The target is a SUKH-4 family immunity protein from Paenibacillus.

Target sequence: MKRVVVYDPDLVRSVNLPEKVEACLLKEGIPLIEPADAVLGVRFQSFADMGLLHAGERKLLPIGYEWEPESAILGLAQGSGHLCSFHPASGQSGFVNSDIRLFLLFLSCVRSFTASHSEGDQVTIWTAEEMRE

Starting minibinder sequence: MKRIDAKLIGVTAEEIAKMSEEEKQKYAKKLAKKYDANVIALIITKSGKAYIILQRKDGEVLVIDLN

Modelled complex:
Amino acid sequence: MKRVVVYDPDLVRSVNLPEKVEACLLKEGIPLIEPADAVLGVRFQSFADMGLLHAGERKLLPIGYEWEPESAILGLAQGSGHLCSFHPASGQSGFVNSDIRLFLLFLSCVRSFTASHSEGDQVTIWTAEEMRE
Amino acid sequence: MKRIDAKLIGVTAEEIAKMSEEEKQKYAKKLAKKYDANVIALIITKSGKAYIILQRKDGEVLVIDLN
Repeated sequence: MKRVVVYDPDLVRSVNLPEKVEACLLKEGIPLIEPADAVLGVRFQSFADMGLLHAGERKLLPIGYEWEPESAILGLAQGSGHLCSFHPASGQSGFVNSDIRLFLLFLSCVRSFTASHSEGDQVTIWTAEEMRE
Repeated sequence: MKRIDAKLIGVTAEEIAKMSEEEKQKYAKKLAKKYDANVIALIITKSGKAYIILQRKDGEVLVIDLN
């Protein structure tokens, strides 16, 4: 059985995520990634002691980070379940993906690509804000 | 994962390497609109090869080889 992150069920349910997104966190499980295996610096963990993040009027459920927890926290937006980044130093947030399940697939594809290219050690993610609009 | 010939998008690895961060962001927005993508990653290897991996909103992942 693969190791997964244990999220607090009460906290997860408090943000009214889409059913499939909630199940991804609570039933299917989000993978616990060792630092050496991180893709794009992305790792997932529980932030139970932190509670919800507030990016302006937006509430985010913290679920992971990019590179360092102090640099960028990955969170799921209350209601929509959109994956967002939150930058503690500036208090700014940005859109990352519409669905954590799609983001996990994307990371898997990047990992597979870089594994087949022995020299791939620099990766940059660019997400256009509101690409859907 | 599908591959797209860079000649179809008109940008090469050399052109990407010369772009500022602002130019890269503008280019990524154009690609996102063209391919209906939520996420775009630029991969640059130590040997100087460049690739773009993007994910469309429906989940399809495309690879653009810029070399």

All structures and changes in binding described here are computed predictions, and none has been confirmed by measurement.

How does swapping A to L at position 28 change affinity for the target?

Prediction: It probably leaves it about unchanged. In the binder's second helix, A28 rests against target W126, and the longer leucine also reaches T127. Elsewhere, binder V39 gains packing on target V96 and F103, while binder K46 loses its packing on target D121. The swap is not kept.

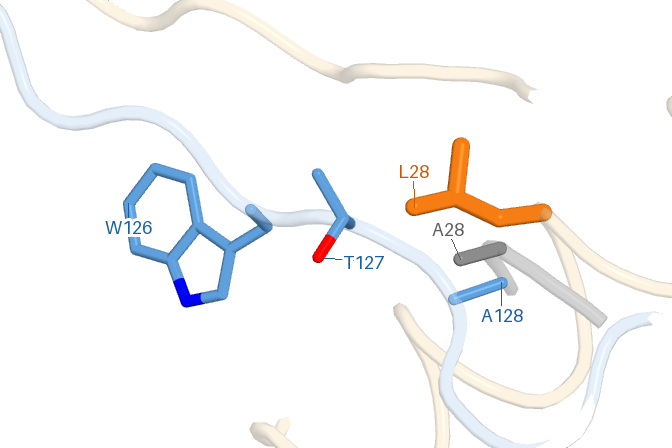
A to L at position 28 beside target W126, T127 and A128, with the old side chain gray, the new one orange and target residues blue. These views use one predicted model apiece and draw its polar contacts as dashes; the description keeps to bonds found in a majority of the models.

What is the net effect on binding of Q to Y at position 55 together with V to F at position 63?

Prediction: A large loss, with no reliable bound structure. Q55, in the binder's second strand, hydrogen-bonds to target N97 and the L102 backbone while packing against L102 and F106. V63, in the third strand, lies on target F113. Aromatic rings may be too bulky here, but the two effects cannot be separated. Neither swap is kept.

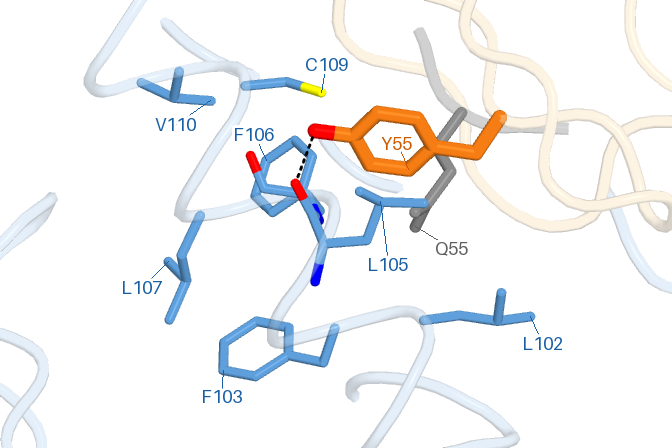
Q to Y at position 55, with target residues including L102, F106 and C109.

How does binding shift, if at all, with Q to H at position 55?

Prediction: It shifts sharply downward, and the binder cannot be placed with confidence. Histidine can form hydrogen bonds, but its shorter, stiffer side chain may not reach both target N97 and the L102 backbone as glutamine does. The parent sequence stands.

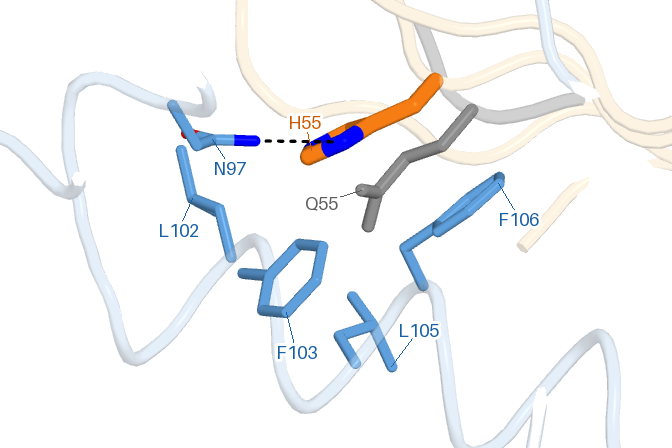
Q to H at position 55, with target N97, L102 and F106.

Is the variant with Q to M at position 55 a stronger or weaker binder than the parent sequence?

Prediction: A weaker one, again with an uncertain pose, though the drop is smaller than with histidine. Methionine has roughly glutamine's length and flexibility but lacks its amide. The target's N97 and L102 therefore seem to favor both that reach and those hydrogen bonds. Q55 stays.

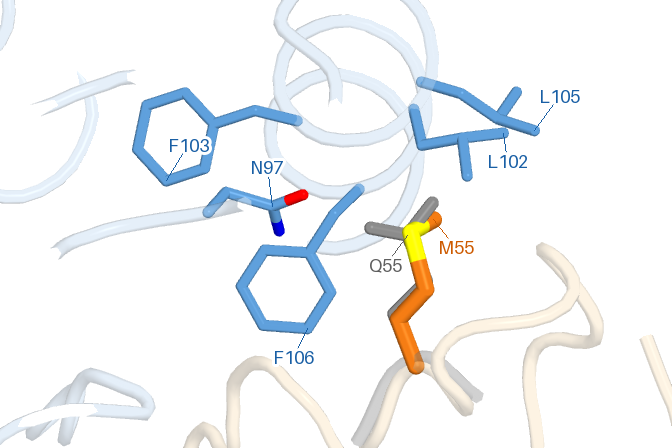
Q to M at position 55, with target N97, L102 and F106.

How does A to G at position 41 change affinity?

Prediction: It probably lowers it greatly, and no dependable pose emerges. A41, in the binder's first strand, sets its methyl group against target F106. Glycine removes that group and makes the backbone more flexible, so it may cost both packing and strand stability. The swap is dropped.

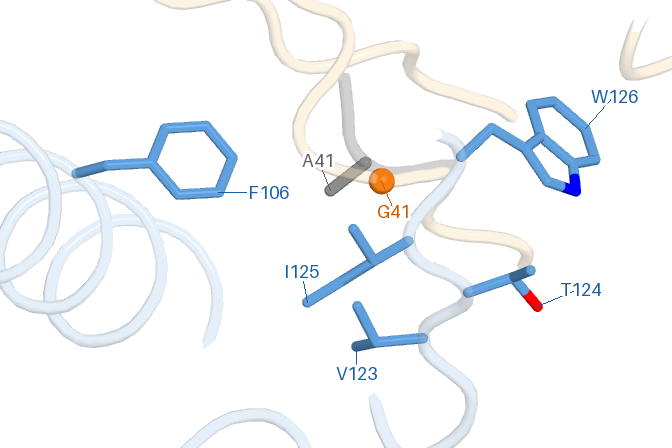
A to G at position 41, overlaid on the parent sequence's pose, with target F106 and V123 through W126.

What is the net effect of V to N at position 39?

Prediction: A gain in binding. V39, also in the binder's first strand, packs against target N97 and F106, whereas asparagine retains only the F106 contact. A small polar side chain may suit a spot beside N97, but these contacts do not explain the gain. This variant becomes the parent sequence.

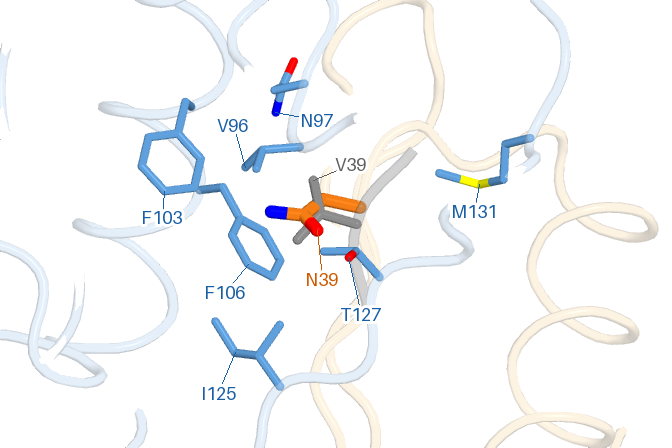
V to N at position 39, with target V96, N97, F103 and F106.

Does binding shift with L to S at position 42 plus I to S at position 43?

Prediction: It falls steeply, leaving no trustworthy bound structure. Binder L42 packs on target W126 and makes a backbone hydrogen bond with T124, while binder I43 contacts target F113, T114 and V123. Small, polar serines probably strip the first strand of needed hydrophobic surface, though neither swap can be blamed alone. Both are discarded.

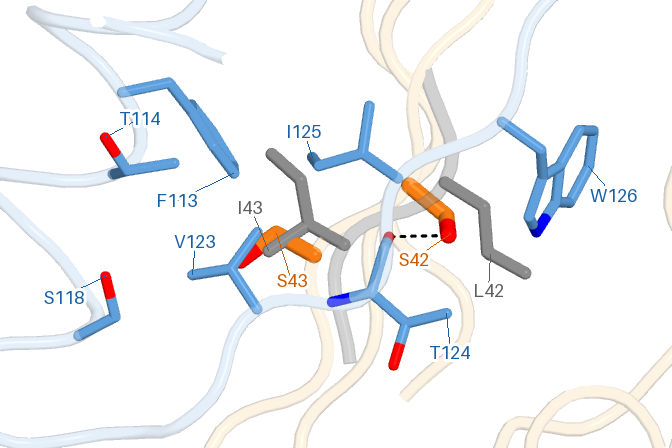
L to S at position 42 and I to S at position 43, with target F113, T114, V123 and W126.

Does N to Y at position 39 make a stronger binder or a weaker one?

Prediction: A weaker one. Tyrosine keeps the contact with target F106 and adds V96 and F103, and binder I53 gains packing on F106. The added contacts do not account for the loss, although a large ring may fit this site less comfortably than asparagine. N39 stays.

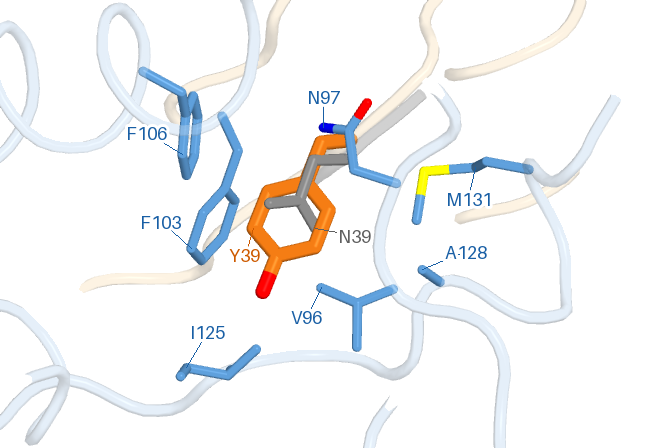
N to Y at position 39, with target V96, F103 and F106.

How is affinity changed by S to M at position 47 with L to F at position 54?

Prediction: Probably very little. S47, in a binder loop, hydrogen-bonds to target E119, and methionine makes no lasting contact in its place. Position 54, in the second strand, only grazes target F106 with either side chain. The hydrogen bond seems dispensable here, unless the swaps offset each other. Neither is kept.

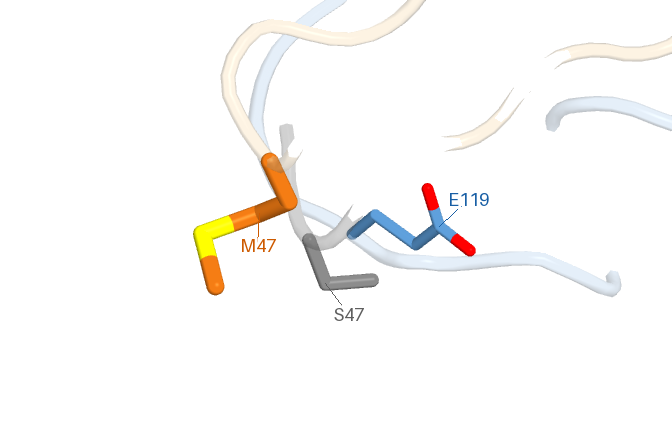
S to M at position 47, with target E119.

What is the net effect of A to E at position 32?

Prediction: Essentially none. A32, in the binder's second helix, touches target M131. Glutamate gives up that contact and brings a negative charge near target E130. Both changes look unfavorable, so this spot may simply contribute little. The parent sequence is unchanged.

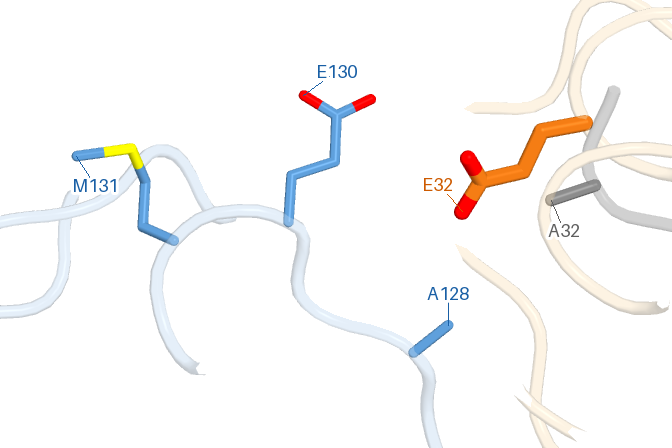
A to E at position 32, with target A128, E130 and M131.

How does binding shift with N to W at position 39 and L to F at position 54?

Prediction: It shifts downward. Tryptophan spreads beyond target F106 to L40, V96, F103 and T127, while binder I43 loses its contact with target F113. Binder F54 again only brushes F106. The tyrosine result makes bulk at position 39 the likelier cause, though this variant does not isolate it. Both swaps are dropped.

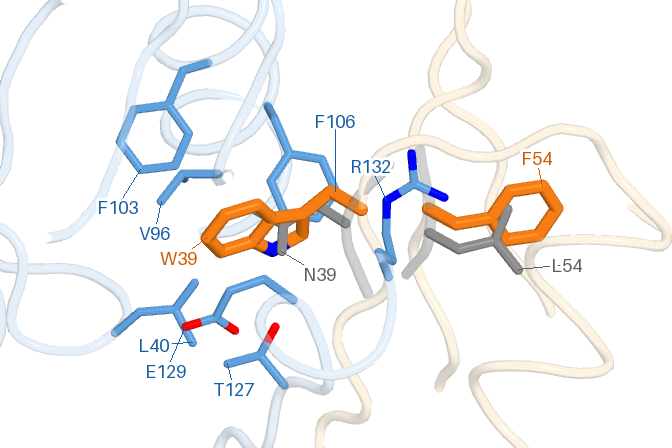
N to W at position 39 and L to F at position 54, with target L40, V96, F103, F106 and T127.

Is the variant with L to V at position 42 stronger or weaker than the parent sequence?

Prediction: Neither, as it binds about equally. Valine preserves the packing on target W126 and the backbone hydrogen bond with T124, and binder N39 picks up target F103. A smaller aliphatic residue that suits a strand appears sufficient here. L42 is retained.

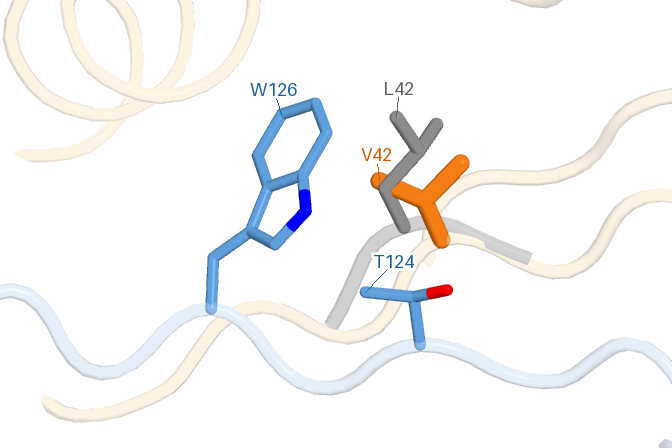
L to V at position 42, with target T124 and W126.

How does A to L at position 28 combined with A to V at position 41 change affinity?

Prediction: It probably raises it greatly. In this parent sequence A28 has no lasting target contact, whereas leucine packs on W126 and T127. Valine at position 41 keeps alanine's contacts with target F106 and I125 and adds L40. Binder I44 gains target W126 and binder T45 gains E119, while binder I43 loses F113.

Both larger side chains plausibly fill space against hydrophobic groups. Leucine alone made little difference before N39 was present, but valine is not tested alone, so the credit goes to the pair. Both are carried into the new parent sequence.

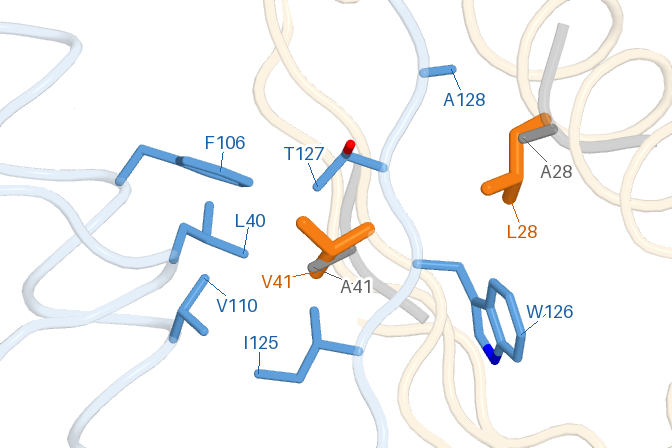
A to V at position 41 and A to L at position 28, with target L40, F106, I125, W126 and T127.

What is the net effect of L to W at position 42?

Prediction: A loss in binding. Binder L42 now both packs on target W126 and hydrogen-bonds to it, backbone to backbone. Tryptophan only skims T124, I125 and W126, and binder E21, L28 and K46 lose packing on target W126, T127 and D121, respectively. The large ring may push this target segment away. The swap is not kept.

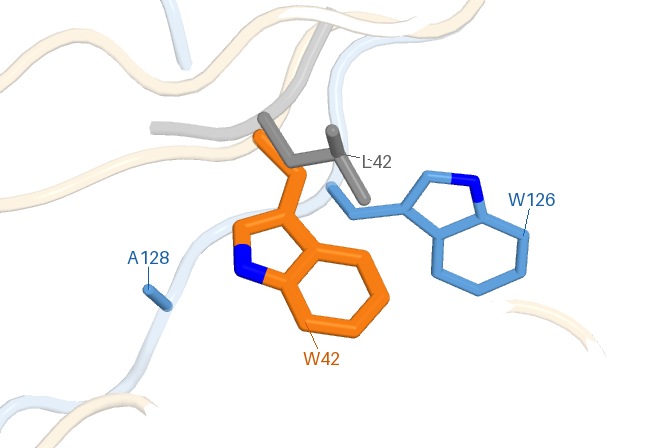
L to W at position 42, with target W126 and A128.

Does binding shift with A to H at position 37?

Prediction: It shifts downward. Neither residue makes a persistent target contact from this binder loop. Farther along the chain, however, binder T45 loses its packing on target E119 and binder S47 its hydrogen bond to the same residue. The effect may be indirect, through a change in how the first strand sits. A37 stays.

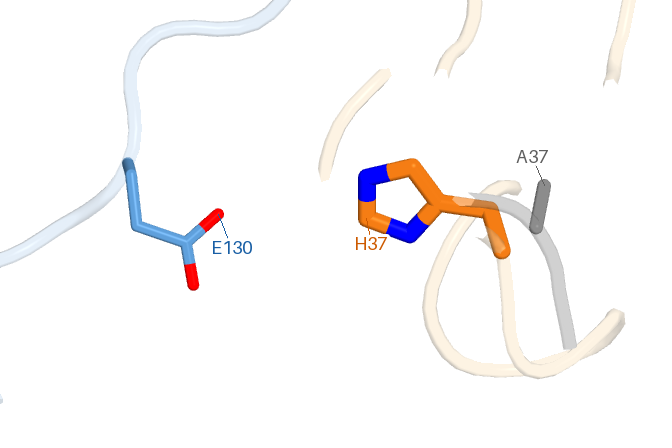
A to H at position 37, with target E130.

Does K to Q at position 57 give a stronger binder or a weaker one?

Prediction: Neither, as the two are about level. K57 sits in a binder loop and only grazes target L102, and glutamine is similarly distant from S98 and L102. Removing the positive charge seems to matter little. The parent sequence stands.

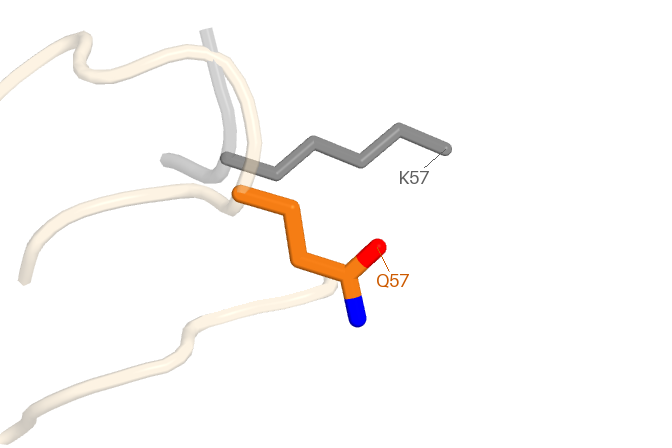
K to Q at position 57, with no target residue near enough to draw.

How does K to S at position 57 change affinity?

Prediction: It probably raises it. Serine makes only glancing contact with target S98 and L102. Elsewhere, binder V41 gains packing on target V110, while binder N38 loses its hydrogen bond and packing with target N97. Glutamine also removes the charge, without benefit, so serine may instead help by suiting the loop's shape; its own contacts offer no explanation. This variant becomes the parent sequence.

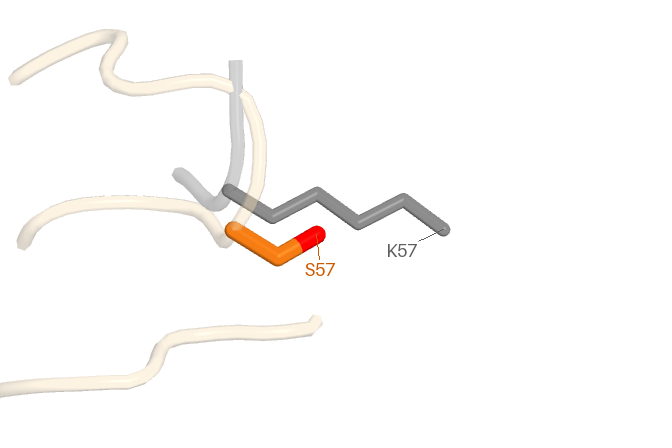
K to S at position 57, with no target residue close enough to show.

What is the net effect of K to I at position 49?

Prediction: A loss in binding. K49, in the binder's second strand, is at the edge of contact with target E119, and isoleucine has no stable target contact. Binder T45 trades packing on E119 for V123, binder K46 trades packing on D121 for backbone hydrogen bonds with D121 and Q122, and binder L28 loses target A128. Lysine's positive charge may suit this acidic target loop even without close contact. K49 stays.

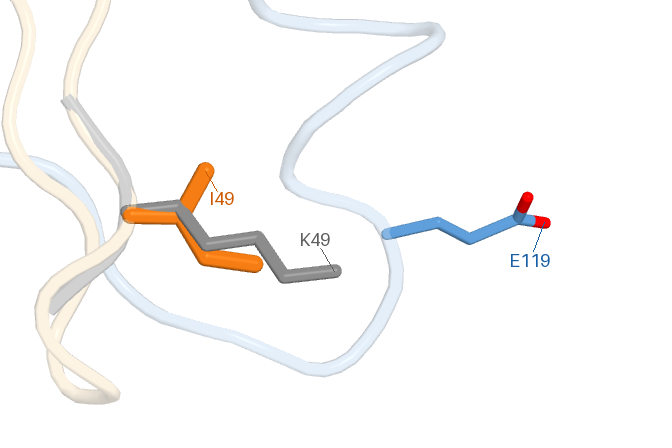
K to I at position 49, with target E119.

The best design overall carries V to N at position 39, A to L at position 28, A to V at position 41 and K to S at position 57. It is predicted to bind far better than the starting design, with a confidently modelled interface.

Final sequence: MKRIDAKLIGVTAEEIAKMSEEEKQKYLKKLAKKYDANNIVLIITKSGKAYIILQRSDGEVLVIDLN

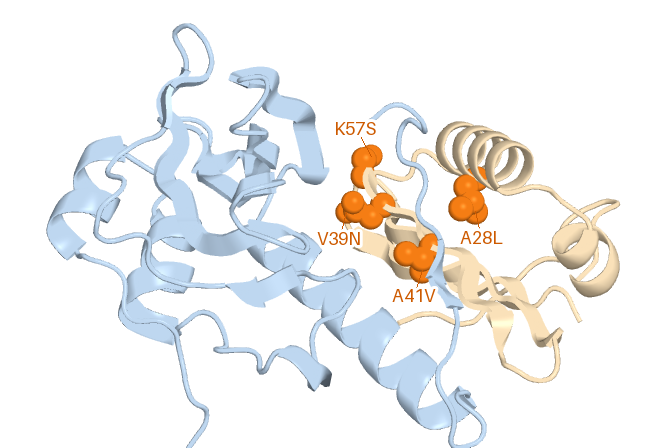
The final complex, with the target pale blue, the binder pale orange and side chains that differ from the start shown as orange spheres.

The predictions favor a binder that covers the target's hydrophobic helical face, around F106, V110 and F113, and pairs with its T124 to W126 strand. Medium-sized aliphatic side chains suit this task: valine at binder position 41, leucine or valine at 42, and isoleucine at 43. Binder L28, favored together with V41, packs on target W126 from the second helix. Binder Y51, I53 and V63 cover target F113, though none is tested alone.

Beside that face, the predictions favor amides. Binder Q55 hydrogen-bonds to target N97 and the L102 backbone, and no replacement tried matches it. In the final model, binder N39 hydrogen-bonds to N97 and the V96 backbone. Near the target's acidic E119 and D121, the favored design retains binder K49 and the salt-bridging K46, while serine is preferred in the loop at 57.

The predictions argue against large aromatic rings at binder positions 39 and 42, glycine at 41, paired serines at 42 and 43, histidine at 37, isoleucine at 49 and the loss of glutamine at 55. Touching more of the target is not enough by itself to improve predicted binding.